# Nanobody variants against alpha-1-acid glycoprotein

Target, alpha-1-acid glycoprotein: MALPWALAVLSLLPLLDAQDLECANTKPVPITNATLERLSGKWFYIASVFRHPKYYQSAKEIQAAFFYLTPNIMENVILLREYTTMDDQCIYNSSYLGVQRENGTLSKYEGGTQHFAYLLFTKDPKTYMFSFYPEDELNRGLVFYADKQEVTQEQLREFYEALKCMGLQGMEILYTDGKKDLCGPLEKQHEEERKKENKSSQVDT

Starting nanobody, numbered sequentially rather than by an antibody scheme: QLQLVESGGGLVQAGGSMRLSCAASRNIQYLAVGWHRQAPGKQRELVAKIVGGRLQYADSVKGRFTISRDNTKNTVYLQMNSLKVEDTAVYYCAARIGASLAWYWGQGTQVTVSS

Computed backbone of the complex, before any changes:
């Protein structure tokens, strides 16, 4: 009985189950100043999966969406300006997200209800995800965001891996379609208005 | 945030008219807004909504109801004409904000149509 057979037995020791380690990136981590700086800018709503039919139907109404995040690091809030195409029309909203740094969550209070999402990072700084209700098998969901509407297969791989880790593999993935975006004109109108406000409020010193 | 307050409900004779108002606590110009209703023992249903420039109506109210909005007053209206007993319900003002997963609701106002 040679050493090769003993080494074969060690090689047959179960592939060490690193499944829990592989899914560590679907667990919330504390939000830092660097995290908030990474989130600053323009983002696109790319894809989503929701287990509960109520959230699935609401997400299905979204044809295209993009938004701007402007963090206020001192106040632990993020200004959210969102442009959504639904029913072949543009709708717009501006609001604040609360930041719960130690919990790794962002929050929004609307209609008498506080809504929370866990911020999940990817290895690619051009993408991130929000995880909703991950402890609730009936209500959990995942949304994938990117800095451009068109994403690569490598970028989407992180989303697919997170879906697997959350037990959402095999659910229908709802993709937005940037060609359906109707918010470009309103975005430009708002940019011109912000330029005028900045010029009219400048003070020479 | 967004708060929605309905008014204008009450008792009306069949064939009559009524106007519902929904005051919003902030600008609604770019939101999806609308009216839903819930009759006794039934599920809540869409009556009418405005998304951008597009108006939509339930088939049961087309030609009788008109939804409108006044952005300077942050108010949504539902003009109800030729009312029928089956229009009896609690009417809820609703709004959808961006990519939010849910509609936000007012507390509702009762409309009762008597024969």
């Amino acid at each position: 009985m040679a050493l090769p057979w003993a080494l074969a037995v060690l090689s047959l020791l179960p592939l060490l189950d690193a499944q829990d380690l592989e899914c560590a990136n679907t667990k919330p981590v504390p939000i830092t100043n660097a995290t908030l700086e990474r989130l600053s800018g323009k983002w696109f709503y790319i894809a989503s999966v929701f287990r509960h039919p109520k959230y699935y139907q609401s997400a299905k109404e979204i044809q295209a969406a993009f938004f701007y995040l402007t963090p206020n690091i001192m106040e632990n809030v993020i200004l959210l300006r969102e442009y959504t195409t639904m029913d072949d029309q543009c709708i717009y909203n501006s609001s604040y997200l609360g930041v719960q740094r130690e919990n790794g969550t962002l929050s929004k209070y609307e209609g008498g209800t506080q809504h929370f999402a866990y911020l999940l990072f990817t290895k690619d700084p051009k993408t991130y995800m929000f995880s909703f209700y991950p402890e609730d098998e009936l209500n959990r969901g995942l949304v994938f965001y990117a800095d451009k509407q068109e994403v690569t297969q490598e970028q989407l791989r992180e989303f697919y891996e997170a879906l697997k880790c959350m037990g959402l593999q095999g659910m229908e993935i709802l993709y937005t379609d940037g060609k359906k975006d109707l918010c470009g004109p309103l975005e430009k109108q708002h940019e011109e208005e912000r330029k005028k406000e900045n010029k009219s409020s400048q003070v020479d010193t | 945030q967004l708060q929605l307050v309905e008014s204008g409900g009450g008792l009306v004779q069949a064939g009559g008219s009524m106007r519902l108002s929904c005051a919003a606590s902030r600008n609604i110009q770019y939101l999806a807004v609308g009216w839903h209703r819930q009759a006794p023992g039934k599920q809540r249903e869409l009556v009418a909504k405005i998304v951008g420039g597009r108006l939509q109506y339930a088939d049961s109210v087309k030609g009788r109801f008109t939804i409108s909005r006044d952005n300077t007053k942050n108010t949504v209206y539902l003009q109800m004409n030729s009312l029928k007993v089956e229009d009896t319900a609690v009417y809820y003002c609703a709004a959808r904000i961006g990519a939010s997963l849910a509609w936000y609701w007012g507390q509702g106002t009762q409309v009762t149509v008597s024969s």

All structures and binding changes here are computer predictions, not laboratory measurements.

## 1. What does p.Tyr104Lys do in the binder's CDR3?

The edit is computed to be strongly unfavorable. Tyr104 lies against target Glu110 and Gly111, whereas the lysine variant cannot be placed reliably on the target. A flexible, charged chain may be a poor substitute for a flat ring here. The starting design remains the current lead.

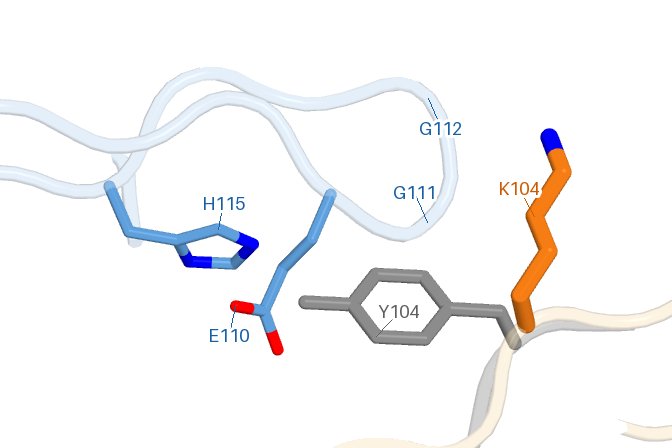
The site of p.Tyr104Lys, with the old side chain in gray, the new one in orange, and target Glu110, Gly111, Gly112 and His115 in blue. In every panel, a dashed line is a polar contact in that particular model; a bond that most other predictions lack is treated as absent in the text.

## 2. How does p.Tyr30Phe fare in CDR1?

It comes out behind in the prediction and is dropped. Binder Tyr30 makes a backbone-to-backbone hydrogen bond with target Tyr92 and rests against Tyr92 and Leu186. Phenylalanine lacks only the hydroxyl, yet the variant has no dependable binding geometry, so contacts cannot explain the loss.

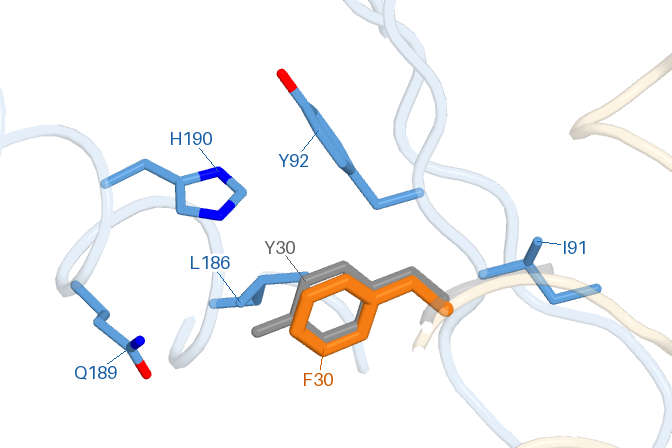
The p.Tyr30Phe edit beside target Tyr92, Leu186 and Gln189.

## 3. What follows from p.Ala99His in CDR3?

Predicted binding is about the same, and alanine stays. Binder Ala99 touches target Tyr45 and hydrogen-bonds through its backbone to Glu82 and Thr84. Histidine keeps all three partners and adds packing against Ile62 and Glu82. The site seems to have room for a polar ring, but extra contacts need not bring an advantage.

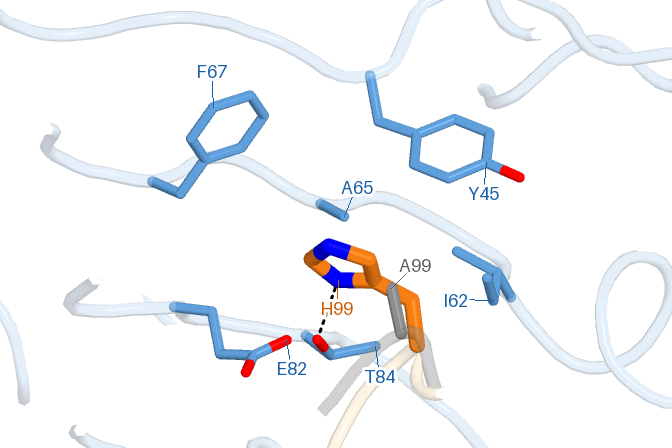
The p.Ala99His edit among target Tyr45, Ile62, Glu82 and Thr84.

## 4. What is the effect of p.Ile97Thr in CDR3?

This round brings a large predicted gain, and the variant becomes the current lead. Both residues sit against target Asn93, so the contacts alone do not explain the difference. Threonine keeps isoleucine's branching while being smaller and more polar, which plausibly suits a place beside an asparagine amide.

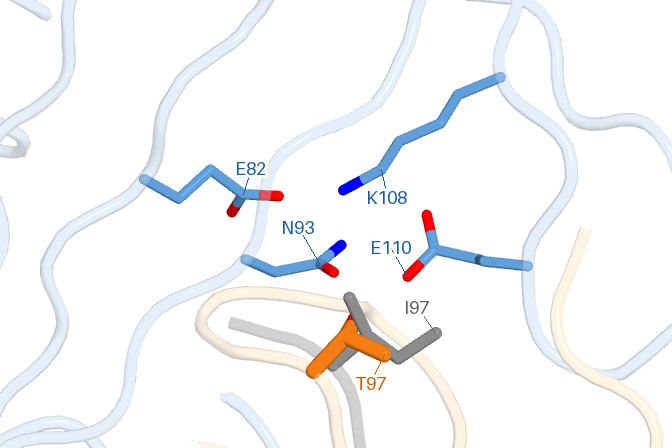
The p.Ile97Thr edit with target Glu82, Asn93, Lys108 and Glu110.

## 5. How does p.Tyr104His compare with the current lead?

The two are about level in the prediction, so tyrosine is retained. In the current lead, binder Tyr104 contacts target Glu110 and Gly111 and hydrogen-bonds to the backbone of Tyr109. Histidine keeps only the Glu110 contact. Taken with round 1, this suggests that a ring against Glu110 matters more than the hydrogen bond.

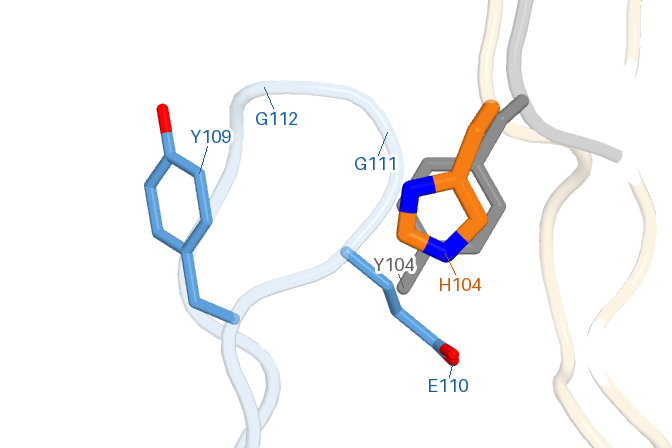
The p.Tyr104His edit alongside target Tyr109, Glu110 and Gly111.

## 6. What happens with p.Gln56Val in CDR2?

The edit is computed to be neutral and is not kept. Binder Gln56 only grazes target Asp87, and valine makes no lasting contact with the target. There seems to be little to lose at this position in the current lead.

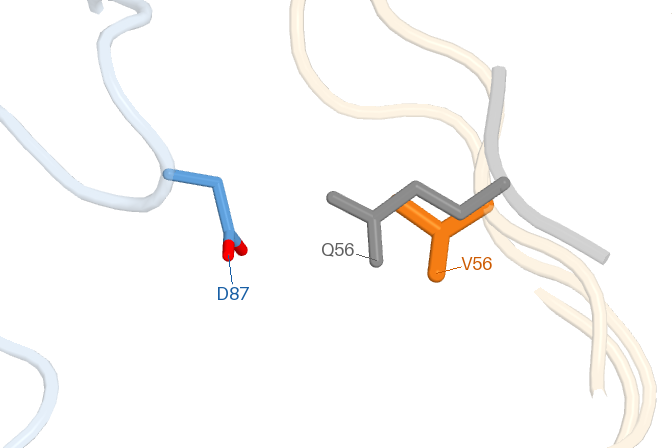
The p.Gln56Val edit near target Asp87.

## 7. What does p.Ala102Asp do in CDR3?

The modelled interaction gets stronger, and Asp102 joins Thr97 in the current lead. Alanine scarcely reaches target Glu110, while aspartate lies against target Lys54 and forms a salt bridge with it. Nearby, binder Leu101 gains contact with target His115, and binder Tyr104 loses contact with target Gly111. The benefit may come from a polar side chain long enough to engage a lysine.

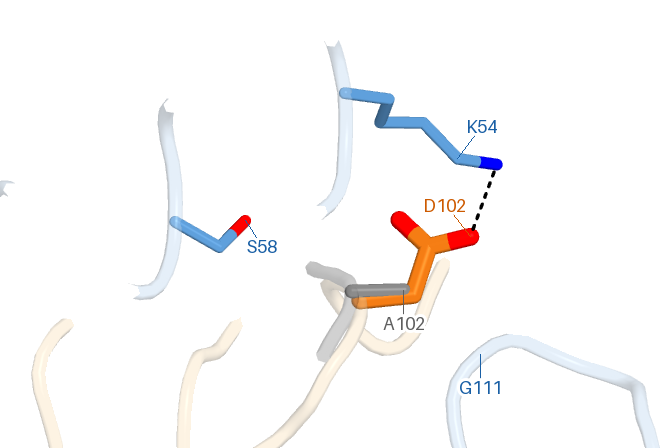
The p.Ala102Asp edit with target Lys54, Ser58 and Gly111.

## 8. Where does p.Leu31Ile in CDR1 rank?

It comes out behind in the prediction, so leucine stays. Binder Leu31 rests on target Asn93, whereas isoleucine only brushes Ile91, Tyr92 and Asn93. Binder Ala32 also loses its contact with target Ile91, although binder Asp102 gains a hydrogen bond to target His115. Moving the branch closer to the backbone probably spoils the fit against this target strand, even at equal size.

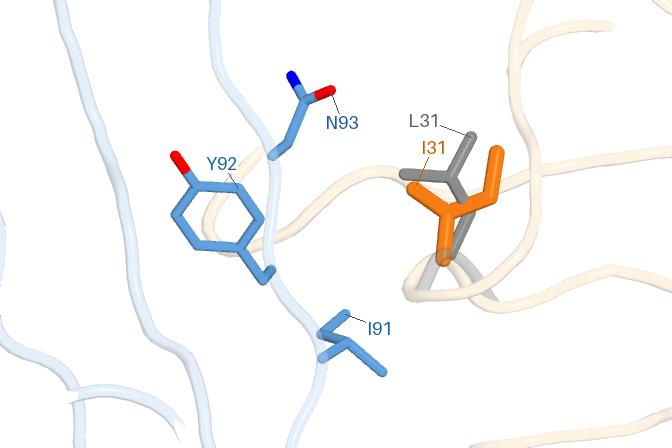
The p.Leu31Ile edit beside target Ile91, Tyr92 and Asn93.

## 9. What do p.Arg54Lys in CDR2 and p.Arg96Phe in CDR3 do together?

The pair is computed to be favorable, and both edits enter the current lead. Binder Arg54 has a salt bridge with target Asp88, a hydrogen bond to the Asp87 backbone and contact with Gln89; lysine keeps only the last. Binder Phe96 preserves arginine's packing against target Ser58 and Met86 but gives up its Glu61 salt bridge and its bond to the Ser58 backbone.

Elsewhere, binder Tyr30, Ala99 and Ser100 gain hydrogen bonds to target Gln189, Thr84 and Glu82, respectively. Binder Leu101 loses backbone bonds to target Ser58 and Glu110, and binder Ala32 leaves target Ile91. An aromatic ring may suit the nonpolar Met86, but neither edit can be credited alone.

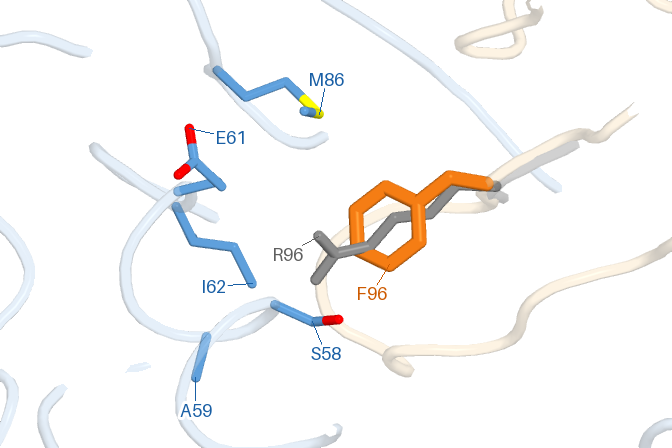
The p.Arg96Phe edit among target Ser58, Glu61, Ile62 and Met86.

## 10. How do p.Gln56Gly in CDR2 and p.Gly98Ala in CDR3 fare?

The result is a large predicted loss, and neither is kept. Binder Gln56 now hydrogen-bonds to target Asp87, a link glycine loses. Binder Gly98 skims target Ile62, Glu82, Thr84 and Ile91; alanine presses on Thr84 and makes a backbone bond to Glu82.

Despite new contacts at binder Arg26, Ala32 and Thr97, Thr97 leaves target Asn93, and binder Ala99 loses its hold on target Tyr45 and Thr84. The added methyl may displace CDR3, although glycine could also loosen CDR2. This round does not separate the two effects.

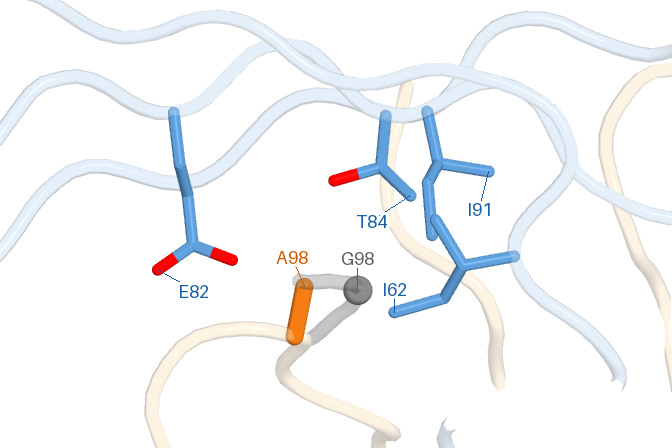
The p.Gly98Ala edit with target Ile62, Glu82, Thr84 and Ile91.

## 11. What follows from p.Asp102Asn in CDR3?

The modelled interaction is essentially unchanged, and aspartate stays. In the current lead, binder Asp102 forms its salt bridge with target Lys108 while lying close to the like-charged Glu110. Asparagine hydrogen-bonds to Lys108 and the Tyr109 backbone, and binder Tyr30 loses its bond to target Gln189. Removing attraction and repulsion together may roughly cancel out, so a neutral polar group appears sufficient.

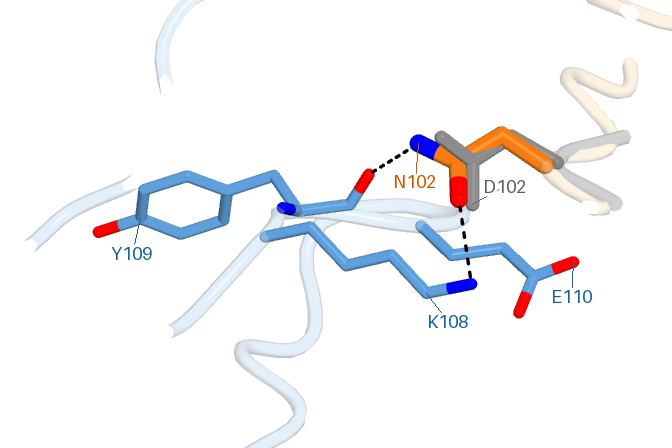
The p.Asp102Asn edit beside target Lys108, Tyr109 and Glu110.

## 12. What is the joint effect of p.Val51Ala and p.Gly52Asp in CDR2?

The modelled interaction gets much weaker, and both are dropped. Binder Val51 fits against target Asp87 and Gln89, while alanine hardly reaches Gln89 and Ile91. Binder Asp52 meets Gln89 more fully than glycine does, and binder Ala32 gains contact with Ile91. However, the hydrogen bonds from the binder's Gly53 backbone to Gln89 and from its Gln56 to Asp87 disappear. Lost packing, a changed loop shape or added negative charge near an acidic target loop could each contribute.

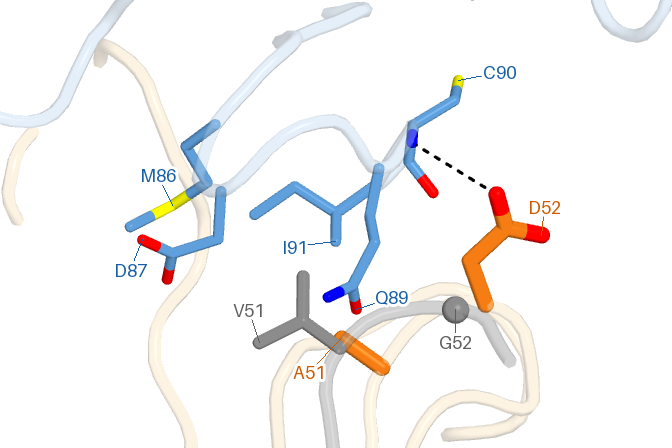
The p.Val51Ala and p.Gly52Asp edits near target Asp87, Gln89 and Ile91.

## 13. How does p.Tyr30Leu in CDR1 compare?

It roughly ties with the current lead in the prediction and is not adopted. Leucine preserves the backbone bond to target Tyr92 and the packing against Tyr92 and Leu186, losing only the hydrogen bond to Gln189. Neither the ring nor the hydroxyl seems essential in this design, so the missing hydroxyl is a poor explanation for round 2.

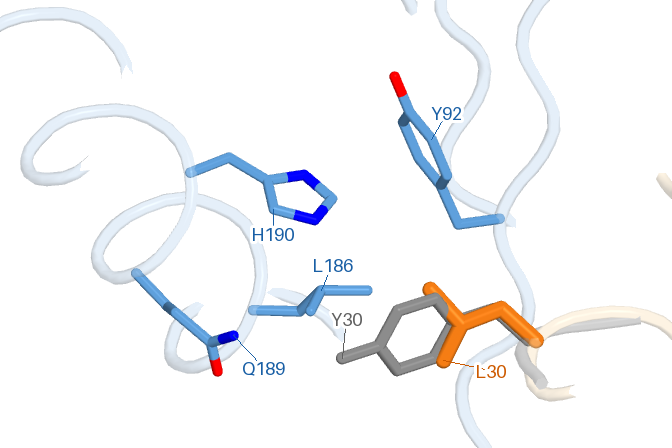
The p.Tyr30Leu edit with target Tyr92, Leu186, Gln189 and His190.

## 14. What happens when p.Tyr30Phe is combined with p.Leu101Lys in CDR3?

The variant comes out far behind in the prediction and is set aside. In the current lead, binder Tyr30 engages target Tyr92, Leu186 and Gln189, while binder Leu101 nestles among target Phe50, Tyr55, Ser58 and Ala59. No trustworthy arrangement emerges for the variant. Burying a charge in that largely nonpolar patch is probably costly, but p.Tyr30Phe already gives a predicted loss alone, so lysine's share is unknown.

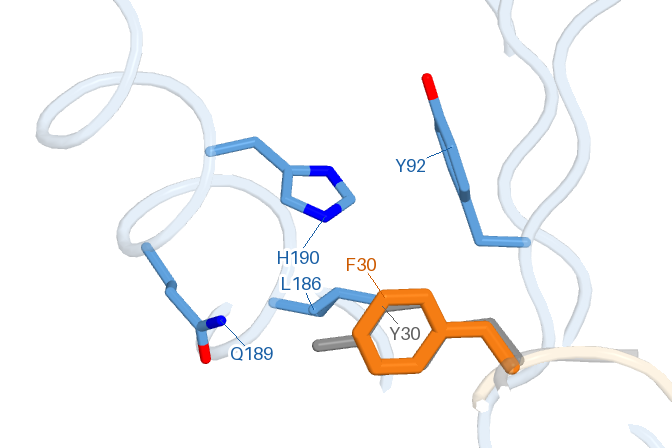
The p.Tyr30Phe edit, with the variant superimposed on the earlier design's pose, beside target Tyr92, Leu186 and Gln189.

## 15. What does p.Ser100Arg do in CDR3?

It is computed to be unfavorable, so serine remains. Binder Ser100 hydrogen-bonds through its backbone to target Glu82 and Lys108, and through its hydroxyl to Glu82. Arginine keeps the backbone bonds and lies along target Leu80, Glu82 and Leu97, while binder Ala32 gains contact with target Ile91. Losing the hydroxyl's bond and bringing positive charge near Lys108 probably outweigh the added packing.

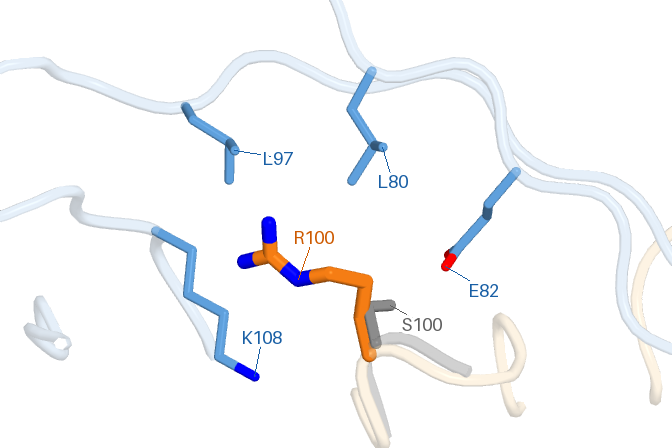
The p.Ser100Arg edit among target Leu80, Glu82, Leu97 and Lys108.

## 16. Where does p.Ala99Met in CDR3 rank?

It gives a predicted loss and is not kept. Methionine reaches target Phe67, Leu80 and Tyr145 and retains the backbone bond to Glu82, but gives up alanine's contacts with Tyr45 and Thr84. Binder Ser100 loses its bonds to target Glu82 and Lys108, although binder Leu101, Asp102 and Tyr104 gain polar contacts. Since histidine is tolerated in round 3, size alone is an unlikely cause; methionine's reach toward other partners may pull the loop out of place.

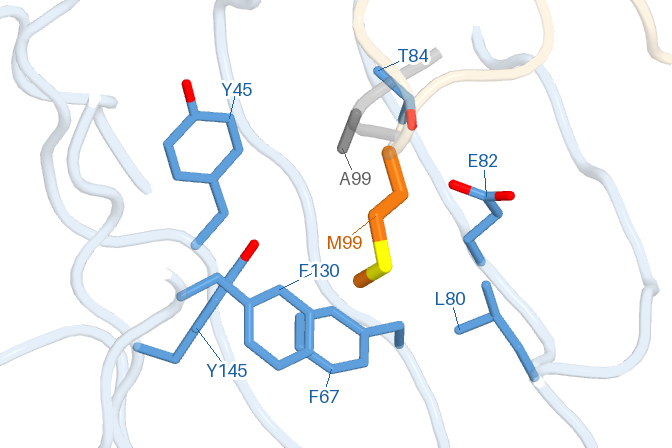
The p.Ala99Met edit with target Tyr45, Phe67, Leu80, Glu82 and Tyr145.

## What this target wants from a binder

The best design overall carries p.Arg54Lys, p.Arg96Phe, p.Ile97Thr and p.Ala102Asp. It comes out far ahead of the start in the prediction, with a confidently modelled interface.

Its sequence: QLQLVESGGGLVQAGGSMRLSCAASRNIQYLAVGWHRQAPGKQRELVAKIVGGKLQYADSVKGRFTISRDNTKNTVYLQMNSLKVEDTAVYYCAAFTGASLDWYWGQGTQVTVSS

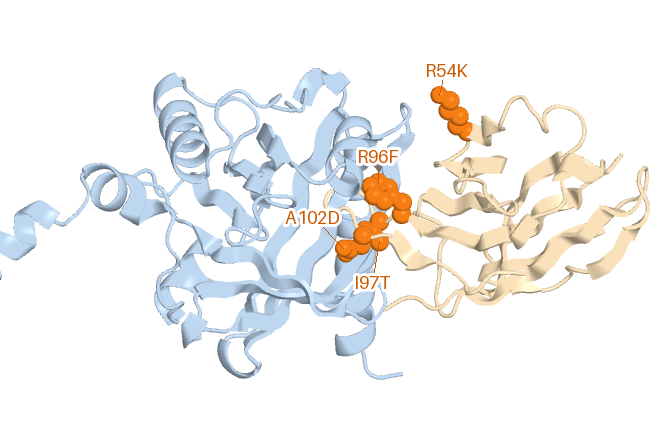
The whole complex, with the target in pale blue, the binder in pale orange, and binder side chains Lys54, Phe96, Thr97 and Asp102 as orange spheres.

The predictions favor an interface centered on CDR3. They prefer threonine to isoleucine at binder position 97, against target Asn93, and keep the small Ala99 and Ser100 hydrogen-bonded to a target surface formed by Glu82, Thr84 and Lys108. Nonpolar binder Leu101 covers target Phe50 and Tyr55, while position 102 suits aspartate or asparagine near a target lysine. Position 104 accepts a tyrosine or histidine ring. Binder Phe96, against target Met86, is supported only together with binder Lys54.

In CDR1, the predictions favor tyrosine or leucine at 30, paired with the backbone of target Tyr92, and leucine at 31. In CDR2, binder Lys49, Val51, Gly53 and Gln56 hold target Asp87 and Gln89 through charge pairing, packing and hydrogen bonds.

They disfavor binder Phe30, Ile31, Met99, Arg100 and Lys104, along with the pairs Ala51 and Asp52, Gly56 and Ala98, and Phe30 and Lys101. Across these variants, extra packing tends to come out behind in the prediction when it costs the loops their existing hydrogen bonds.